# Nanobody mutations at a helical site on a prophage protein

A phenylalanine on one helix of the target, a prophage protein, lies where the CDR1 and CDR2 loops of a 126-residue nanobody meet its surface. Every structure and binding outcome described here is computationally predicted, not measured.

Target sequence: MTEANLQRNNYEGLCLAPDSFANNIHDLLCAVVVLQMSDNDAIKRTGDEVLEFARCYAEAAAEKELSS

Starting binder: QVQLQESGGGLVAAGGSLRLSCAASGNTSGIIYTGWYRQAPGKERELVASILMDGRTNYADSVKGRFTISRDNAKNTVYLAMASLKPEDTAVYYCAAIALGPGGLRFSSADDLFYWGQGTQVTVSS

Structure prediction before any mutation:
């Protein structure tokens, strides 16, 4: 199993191609903003987790571009 | 467009175990986050455990070492294994998911981000 296949499995259901990545990262970051602005601590913490996920997703997408 | 169905709740003696299930249906391929939340009467809903699409997990300090979240992608189901249960774990447990859709962001609030299950009651007797 190649490195690209392992990264793709981590994000199955999301596409790493540039057009899809841009839309997905925009949606993730908008979600993070809304979650982190909540008055509820549980929802704020969810925002922190989604932000870290977004960072890792962006890293995977960047690695895909380098290998294409 | 995602539906969640919880199961596995019930009455259990202190020190006992339960496993909750959150089965997802509909357009599940875009789910990036599934979390278990709980709410006891008169209290705010709190995050118990979460699992992300990339497999990362997080736990509330109050359940660390006792609860385990896991996912079976073939069944589109997220589980919460609860061990060493205490009376203070008594609550309605909800699963919730965040999913990205093809149409982009249409949220006006944090509540609009989540798909929620109906909840399942967990009661731990002393």
């Amino acid at each position: 199993m190649t490195e690209a296949n392992l990264q793709r499995n981590n994000y199955e259901g999301l596409c790493l191609a540039p057009d899809s990545f841009a839309n997905n990262i925009h949606d993730l970051l908008c979600a993070v903003v809304v979650l982190q602005m909540s008055d509820n601590d549980a929802i704020k913490r969810t925002g922190d987790e989604v932000l870290e996920f977004a960072r890792c997703y962006a890293e995977a997408a960047a690695e895909k571009e380098l290998s294409s | 467009q995602v539906q969640l169905q919880e199961s596995g709740g019930g009455l259990v003696a202190a020190g006992g175990s339960l496993r909750l299930s959150c089965a997802a249906s509909g357009n599940t391929s875009g789910i990036i986050y599934t979390g278990w939340y709980r709410q006891a009467p008169g209290k705010e809903r709190e995050l118990v455990a979460s699992i992300l699409m990339d497999g990362r997990t997080n736990y509330a300090d109050s359940v660390k070492g006792r609860f385990t979240i896991s996912r079976d992608n073939a069944k589109n189901t997220v589980y919460l294994a609860m061990a060493s249960l205490k009376p203070e774990d008594t609550a309605v447990y909800y699963c919730a998911a965040i999913a990205l859709g093809p149409g982009g962001l249409r949220f006006s609030s944090a509540d609009d981000l989540f798909y929620w299950g109906q909840g399942t009651q967990v009661t731990v007797s002393s």

Numbering is sequential along each chain and follows no antibody scheme. Each candidate adds a binder mutation to the incumbent, the best design so far, and only improvements are carried forward.

## D54S

Carrying D54S in CDR2, the modelled complex appears less stable than the incumbent. The aspartate rests against target N10, Y11 and F53, whereas serine only grazes target E12 and F53. Binder S50 also loses its hydrogen bond to target E49, and binder M53 parts from target Y11. Serine may be too small to keep this loop seated.

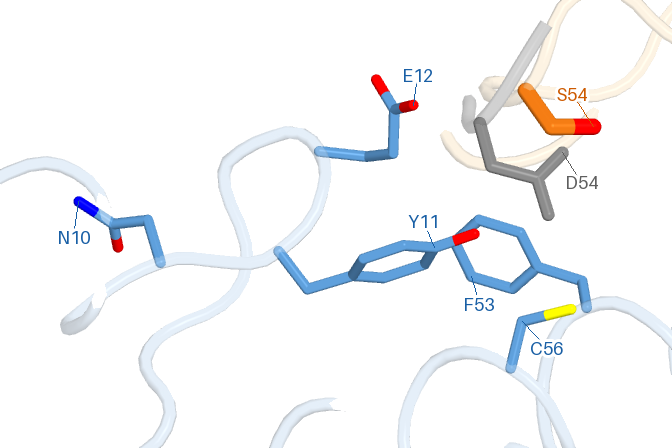
D54S is shown with the old side chain in gray, the new one in orange, and target N10, Y11, E12 and F53 in blue. These views use one predicted model apiece and draw its polar contacts as dashes; the text follows the consensus of the predictions, so the two can differ.

## Y33K

Within CDR1, Y33K is predicted to decrease affinity sharply. The tyrosine hydrogen-bonds to target T46 and lies against both it and target E49. The lysine candidate cannot be placed reliably on the target, so its contacts are unknown. A flexible, charged chain is probably a poor substitute for the ring, even with a glutamate nearby.

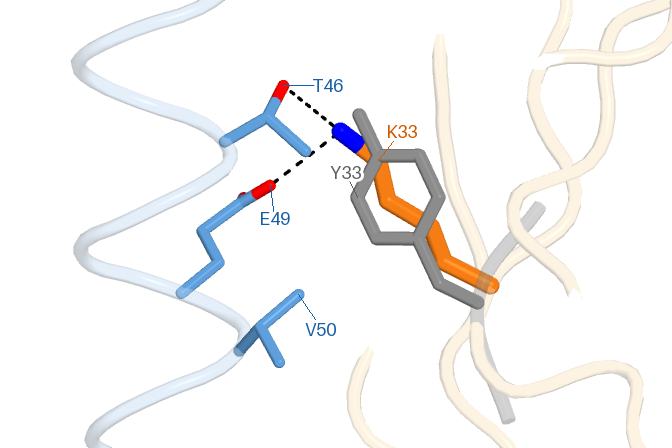
Y33K is shown beside target T46, E49 and V50.

## S109E

For the S109E candidate, the predicted verdict is an equivalent binder. Serine and glutamate alike merely brush target V34, which suggests that this CDR3 position is peripheral enough to accept a charge.

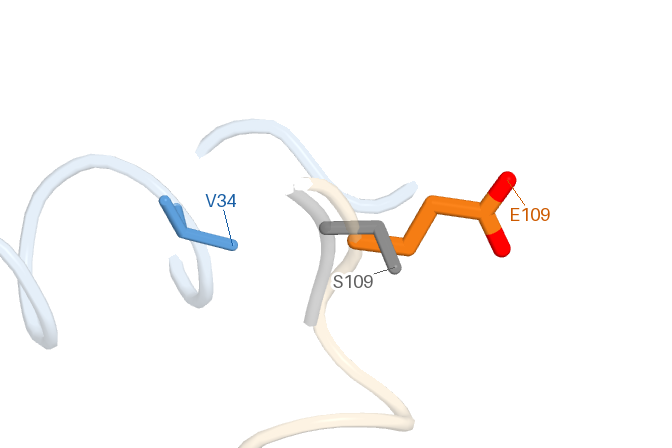
S109E is drawn with target V34.

## S29F

With S29F in CDR1, the modelled association seems to hold. Serine has only glancing contact with target G13, as does phenylalanine. The added ring apparently finds no surface to bury itself against.

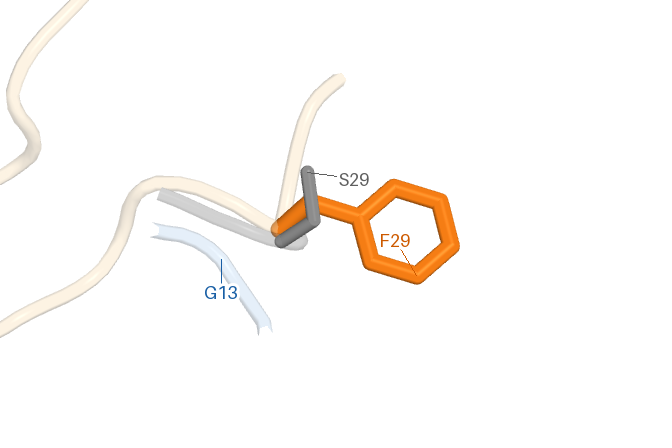
S29F appears next to target G13.

## L52Y

Once L52Y is introduced in CDR2, binding is expected to decrease relative to the incumbent. Leucine sits against target F53. Tyrosine keeps that contact, reaches target E49 and V50, and hydrogen-bonds to the glutamate.

Elsewhere, binder I32 leaves target V50, binder L47 leaves target A42, and binder Y33 loses its hydrogen bond to target T46. The bulkier ring seems to gain its contacts at the expense of the wider fit.

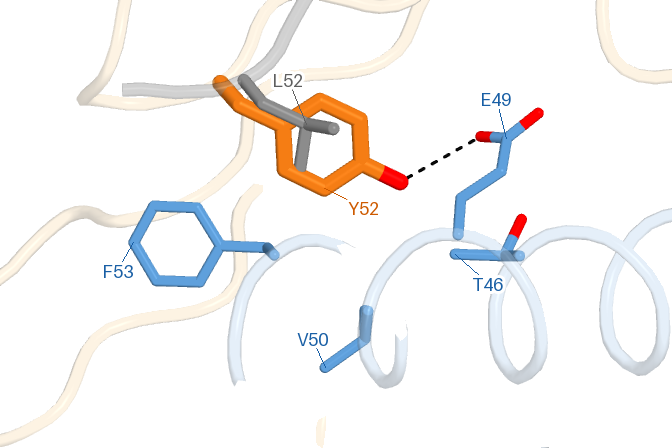
L52Y is shown among target T46, E49, V50 and F53.

## L105P

Carrying L105P in CDR3, the predicted complex appears about as stable as the incumbent. Leucine lies against target D27, and proline meets both D27 and A31 of the target. The loop seems to tolerate proline's constrained backbone, but the added contact brings no clear benefit.

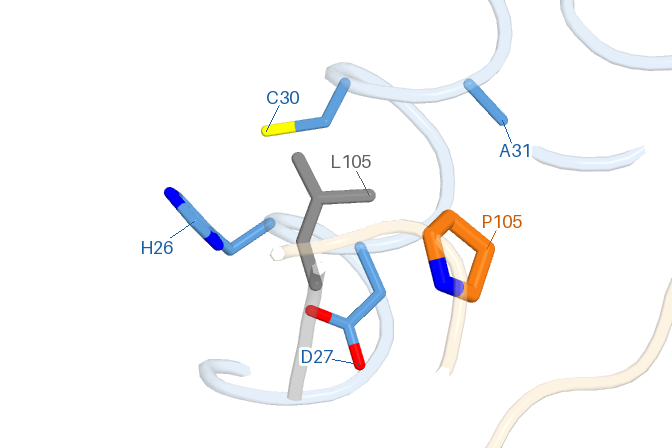
L105P is drawn with target H26, D27, C30 and A31.

## M53G

Within CDR2, M53G decreases the computed affinity. Methionine nestles among target Y11, L14 and F53, a hydrophobic cluster suited to its flexible, nonpolar chain. Glycine only skims target E12 and F53, probably leaving the cluster uncovered and the loop looser.

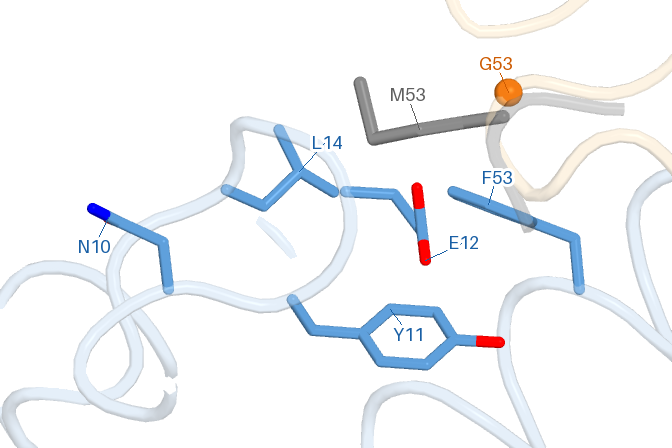
M53G appears with target Y11, E12, L14 and F53.

## Y33E

For the Y33E candidate, the predicted verdict is an impaired binder. Glutamate still touches target T46 but lacks tyrosine's hydrogen bond to it and the contact with target E49, whose like charge may repel it.

Binder I32 also loses target L14 and F53, and binder M53 loses target Y11. New contacts from binder D54 to target E12 and from binder L100 to target D27 apparently do not compensate.

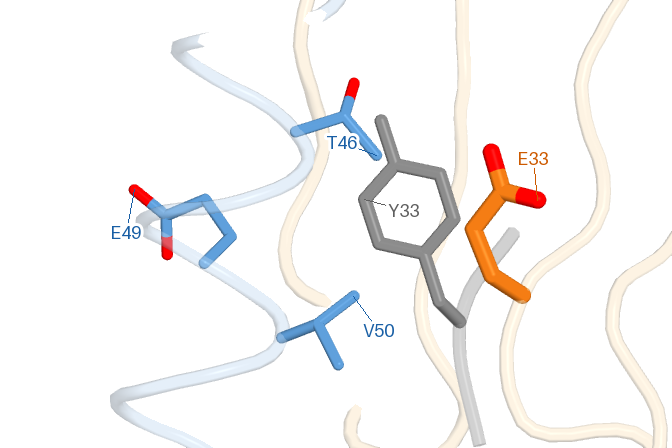
Y33E is shown alongside target T46, E49 and V50.

## L52I

With L52I, the modelled association seems to deteriorate. The side chain trades target F53 for target E49, while binder I32 loses target L14 and V50 and binder M53 loses target Y11. Isoleucine is as large as leucine but branches closer to the backbone, so shape probably matters here as well as hydrophobicity.

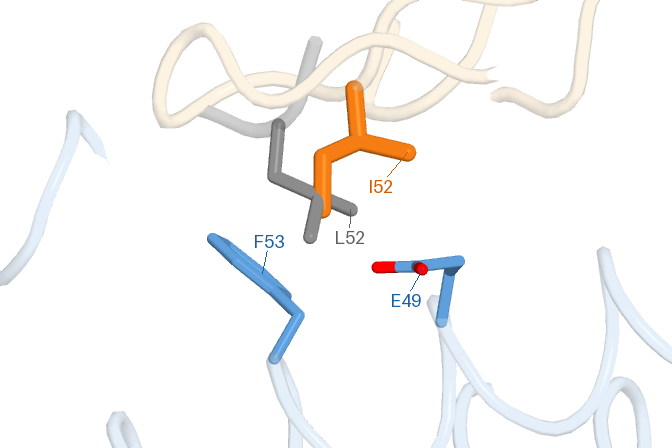
L52I is drawn beside target E49 and F53.

## F114R

Once F114R is introduced in CDR3, binding is expected to fall below the incumbent's. Phenylalanine covers target L35, I43 and T46. Arginine makes no consistent contact, and neighbouring binder L113 loses target A31. This largely nonpolar patch likely offers little to a charged group that prefers water.

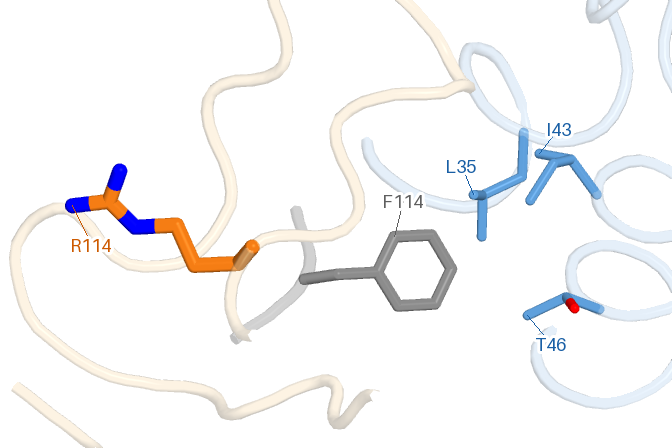
F114R appears with target L35, I43 and T46.

## L105R

Carrying L105R, the modelled complex appears roughly as stable as the incumbent. Leucine's packing against target D27 gives way to a backbone hydrogen bond with the same residue. No salt bridge emerges despite the opposite charges. As with proline, side-chain identity seems to matter little here.

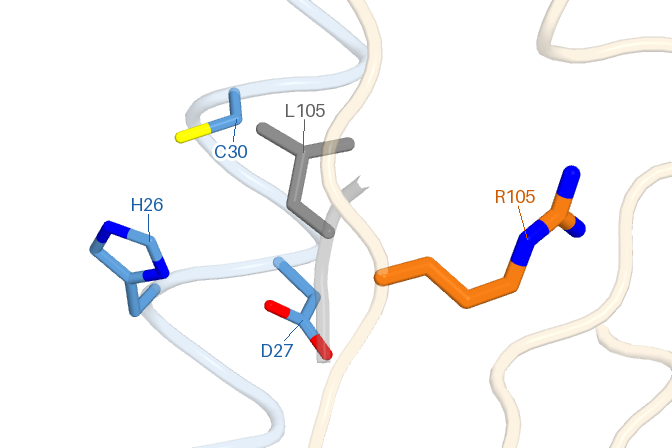
L105R is shown near target H26, D27 and C30.

## L52D

Within CDR2, L52D is predicted to decrease affinity greatly. Aspartate scarcely reaches target F53, against which leucine rests. Binder I32 loses target L14, binder M53 loses target Y11, and binder S50 loses its hydrogen bond to target E49. In exchange, binder N58 hydrogen-bonds to that glutamate and binder D54 meets target E12.

A short, acidic side chain probably suits neither the aromatic ring nor the nearby glutamate. Taken with tyrosine and isoleucine, it suggests that the position needs both leucine's shape and its nonpolar character.

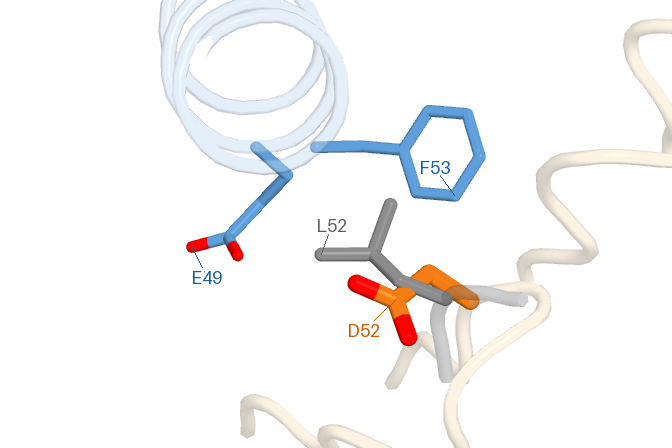
L52D is drawn with target E49 and F53.

## R56K

For the R56K candidate, the predicted verdict is an improved binder, and it becomes the incumbent. This CDR2 arginine forms a salt bridge with target E52, which lysine only grazes. Meanwhile, binder L100 gains contact with target D27. The contacts do not readily explain the gain, although exposed salt bridges often contribute little because water competes for both charges.

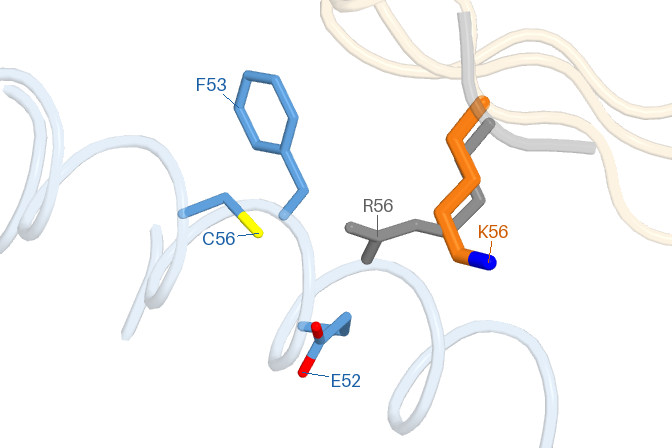
R56K appears beside target E52, F53 and C56.

## S50N

With S50N in CDR2, the modelled association seems to deteriorate severely against the R56K incumbent. Both serine and asparagine hydrogen-bond to target E49. However, binder framework residues Y37 and L47 lose target A42, and L47 also loses target R45.

Binder L105 gains packing and a backbone hydrogen bond with target D27, evidently too little to compensate. The larger amide may wedge the framework away from the target helix.

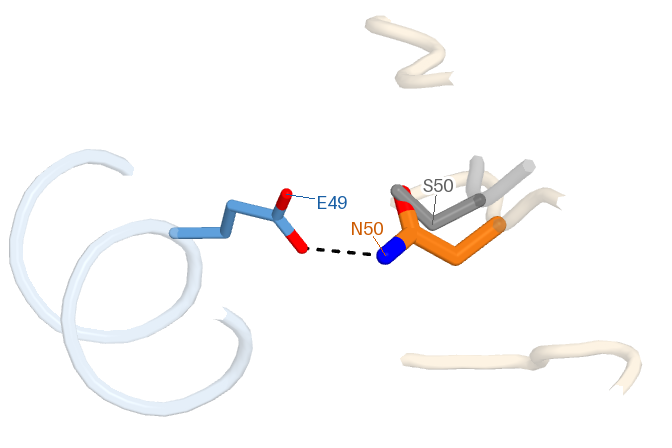
S50N is shown with target E49.

## L100I

Once L100I is introduced in CDR3, binding is expected to stay level with the incumbent. Either isomer lies against target L14, N24, D27 and L28, and binder L105 picks up contact with target D27. This spot seems less sensitive to branching than binder position 52.

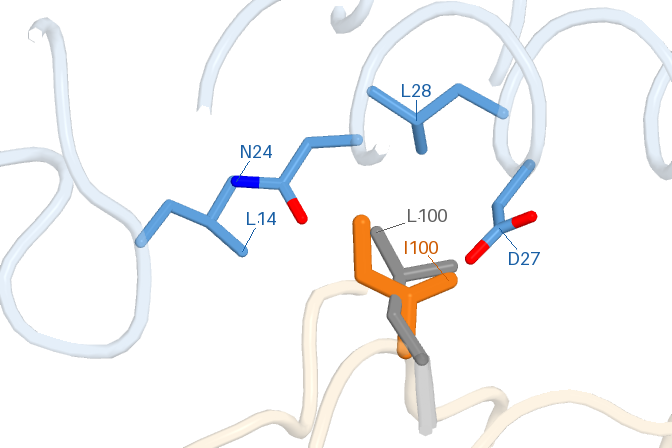
L100I is drawn among target L14, N24, D27 and L28.

## Y33F

Carrying Y33F, the predicted complex appears more stable than the incumbent, and the mutation is kept alongside R56K. In the R56K design, tyrosine touches and hydrogen-bonds to target T46. Phenylalanine gives up the bond but spreads across target T46, E49 and V50. Binder L105 gains target D27, while binder F107 loses target A31.

Removing the hydroxyl may let the ring settle more closely on the helix. A preference for a nonpolar ring would also fit the poorer predictions for lysine and glutamate.

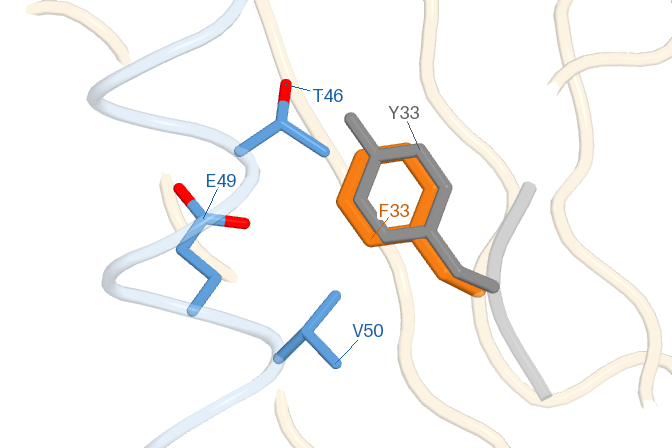
Y33F appears alongside target T46, E49 and V50.

## F33L

Within the new incumbent, F33L decreases the predicted affinity. Leucine retains target T46 but not the ring's contacts with target E49 and V50, and binder I32 also loses target V50. Binder K56 forms a salt bridge with target E52 without making up the loss. Hydrophobicity alone seems insufficient without the reach and flat face of a ring.

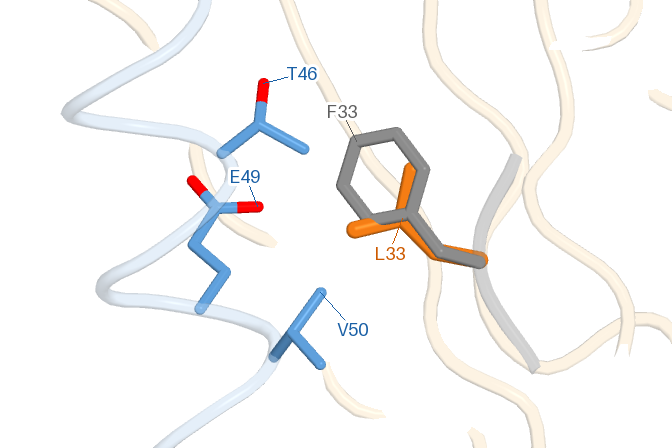
F33L is shown with target T46, E49 and V50.

## S109L

For the S109L candidate, the predicted verdict is an equivalent binder, so serine stays. Leucine, like serine and glutamate, makes only marginal contact with target V34. This CDR3 position probably lies too far out for added hydrophobic surface to help.

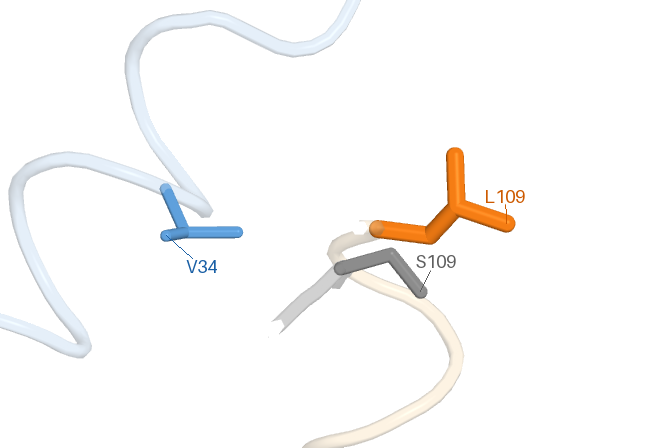
S109L is drawn next to target V34.

## Y33F with R56K

The best design overall carries Y33F and R56K. It is predicted to bind far better than the starting nanobody, and its interface is modelled with confidence.

Final binder: QVQLQESGGGLVAAGGSLRLSCAASGNTSGIIFTGWYRQAPGKERELVASILMDGKTNYADSVKGRFTISRDNAKNTVYLAMASLKPEDTAVYYCAAIALGPGGLRFSSADDLFYWGQGTQVTVSS

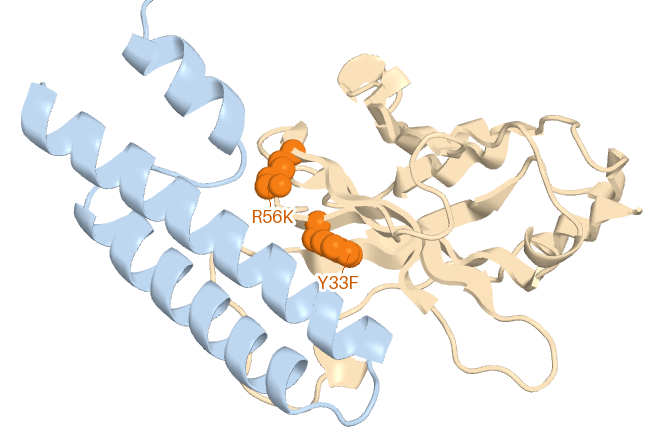
The whole final complex is shown with the target in pale blue, the binder in pale orange, and the side chains changed by Y33F and R56K as orange spheres.

## What this target wants from a binder

The predictions favor well-fitted nonpolar side chains around target F53 and L14, supplied by binder I32, L52 and M53. Against target T46, E49 and V50, they prefer phenylalanine at binder position 33. In CDR3, binder F114 and L113 cover the patch around target L35, and either leucine or isoleucine at position 100 meets target L14 and L28.

Among polar binder residues, the models favor a small hydrogen-bonding serine at 50, aspartate over serine at 54, and lysine over arginine at 56. Framework Y37 and L47 also meet the target around its A42, though no candidate tests them. Binder positions 29, 105 and 109 accept the mutations tried without clear gain.

The predictions argue against charge at binder positions 33, 52 and 114, extra bulk at 50 or 52, altered branching at 52, and loss of the ring at 33 or the side chain at 53. They tend to reward intact packing across the interface more than an added hydrogen bond or salt bridge.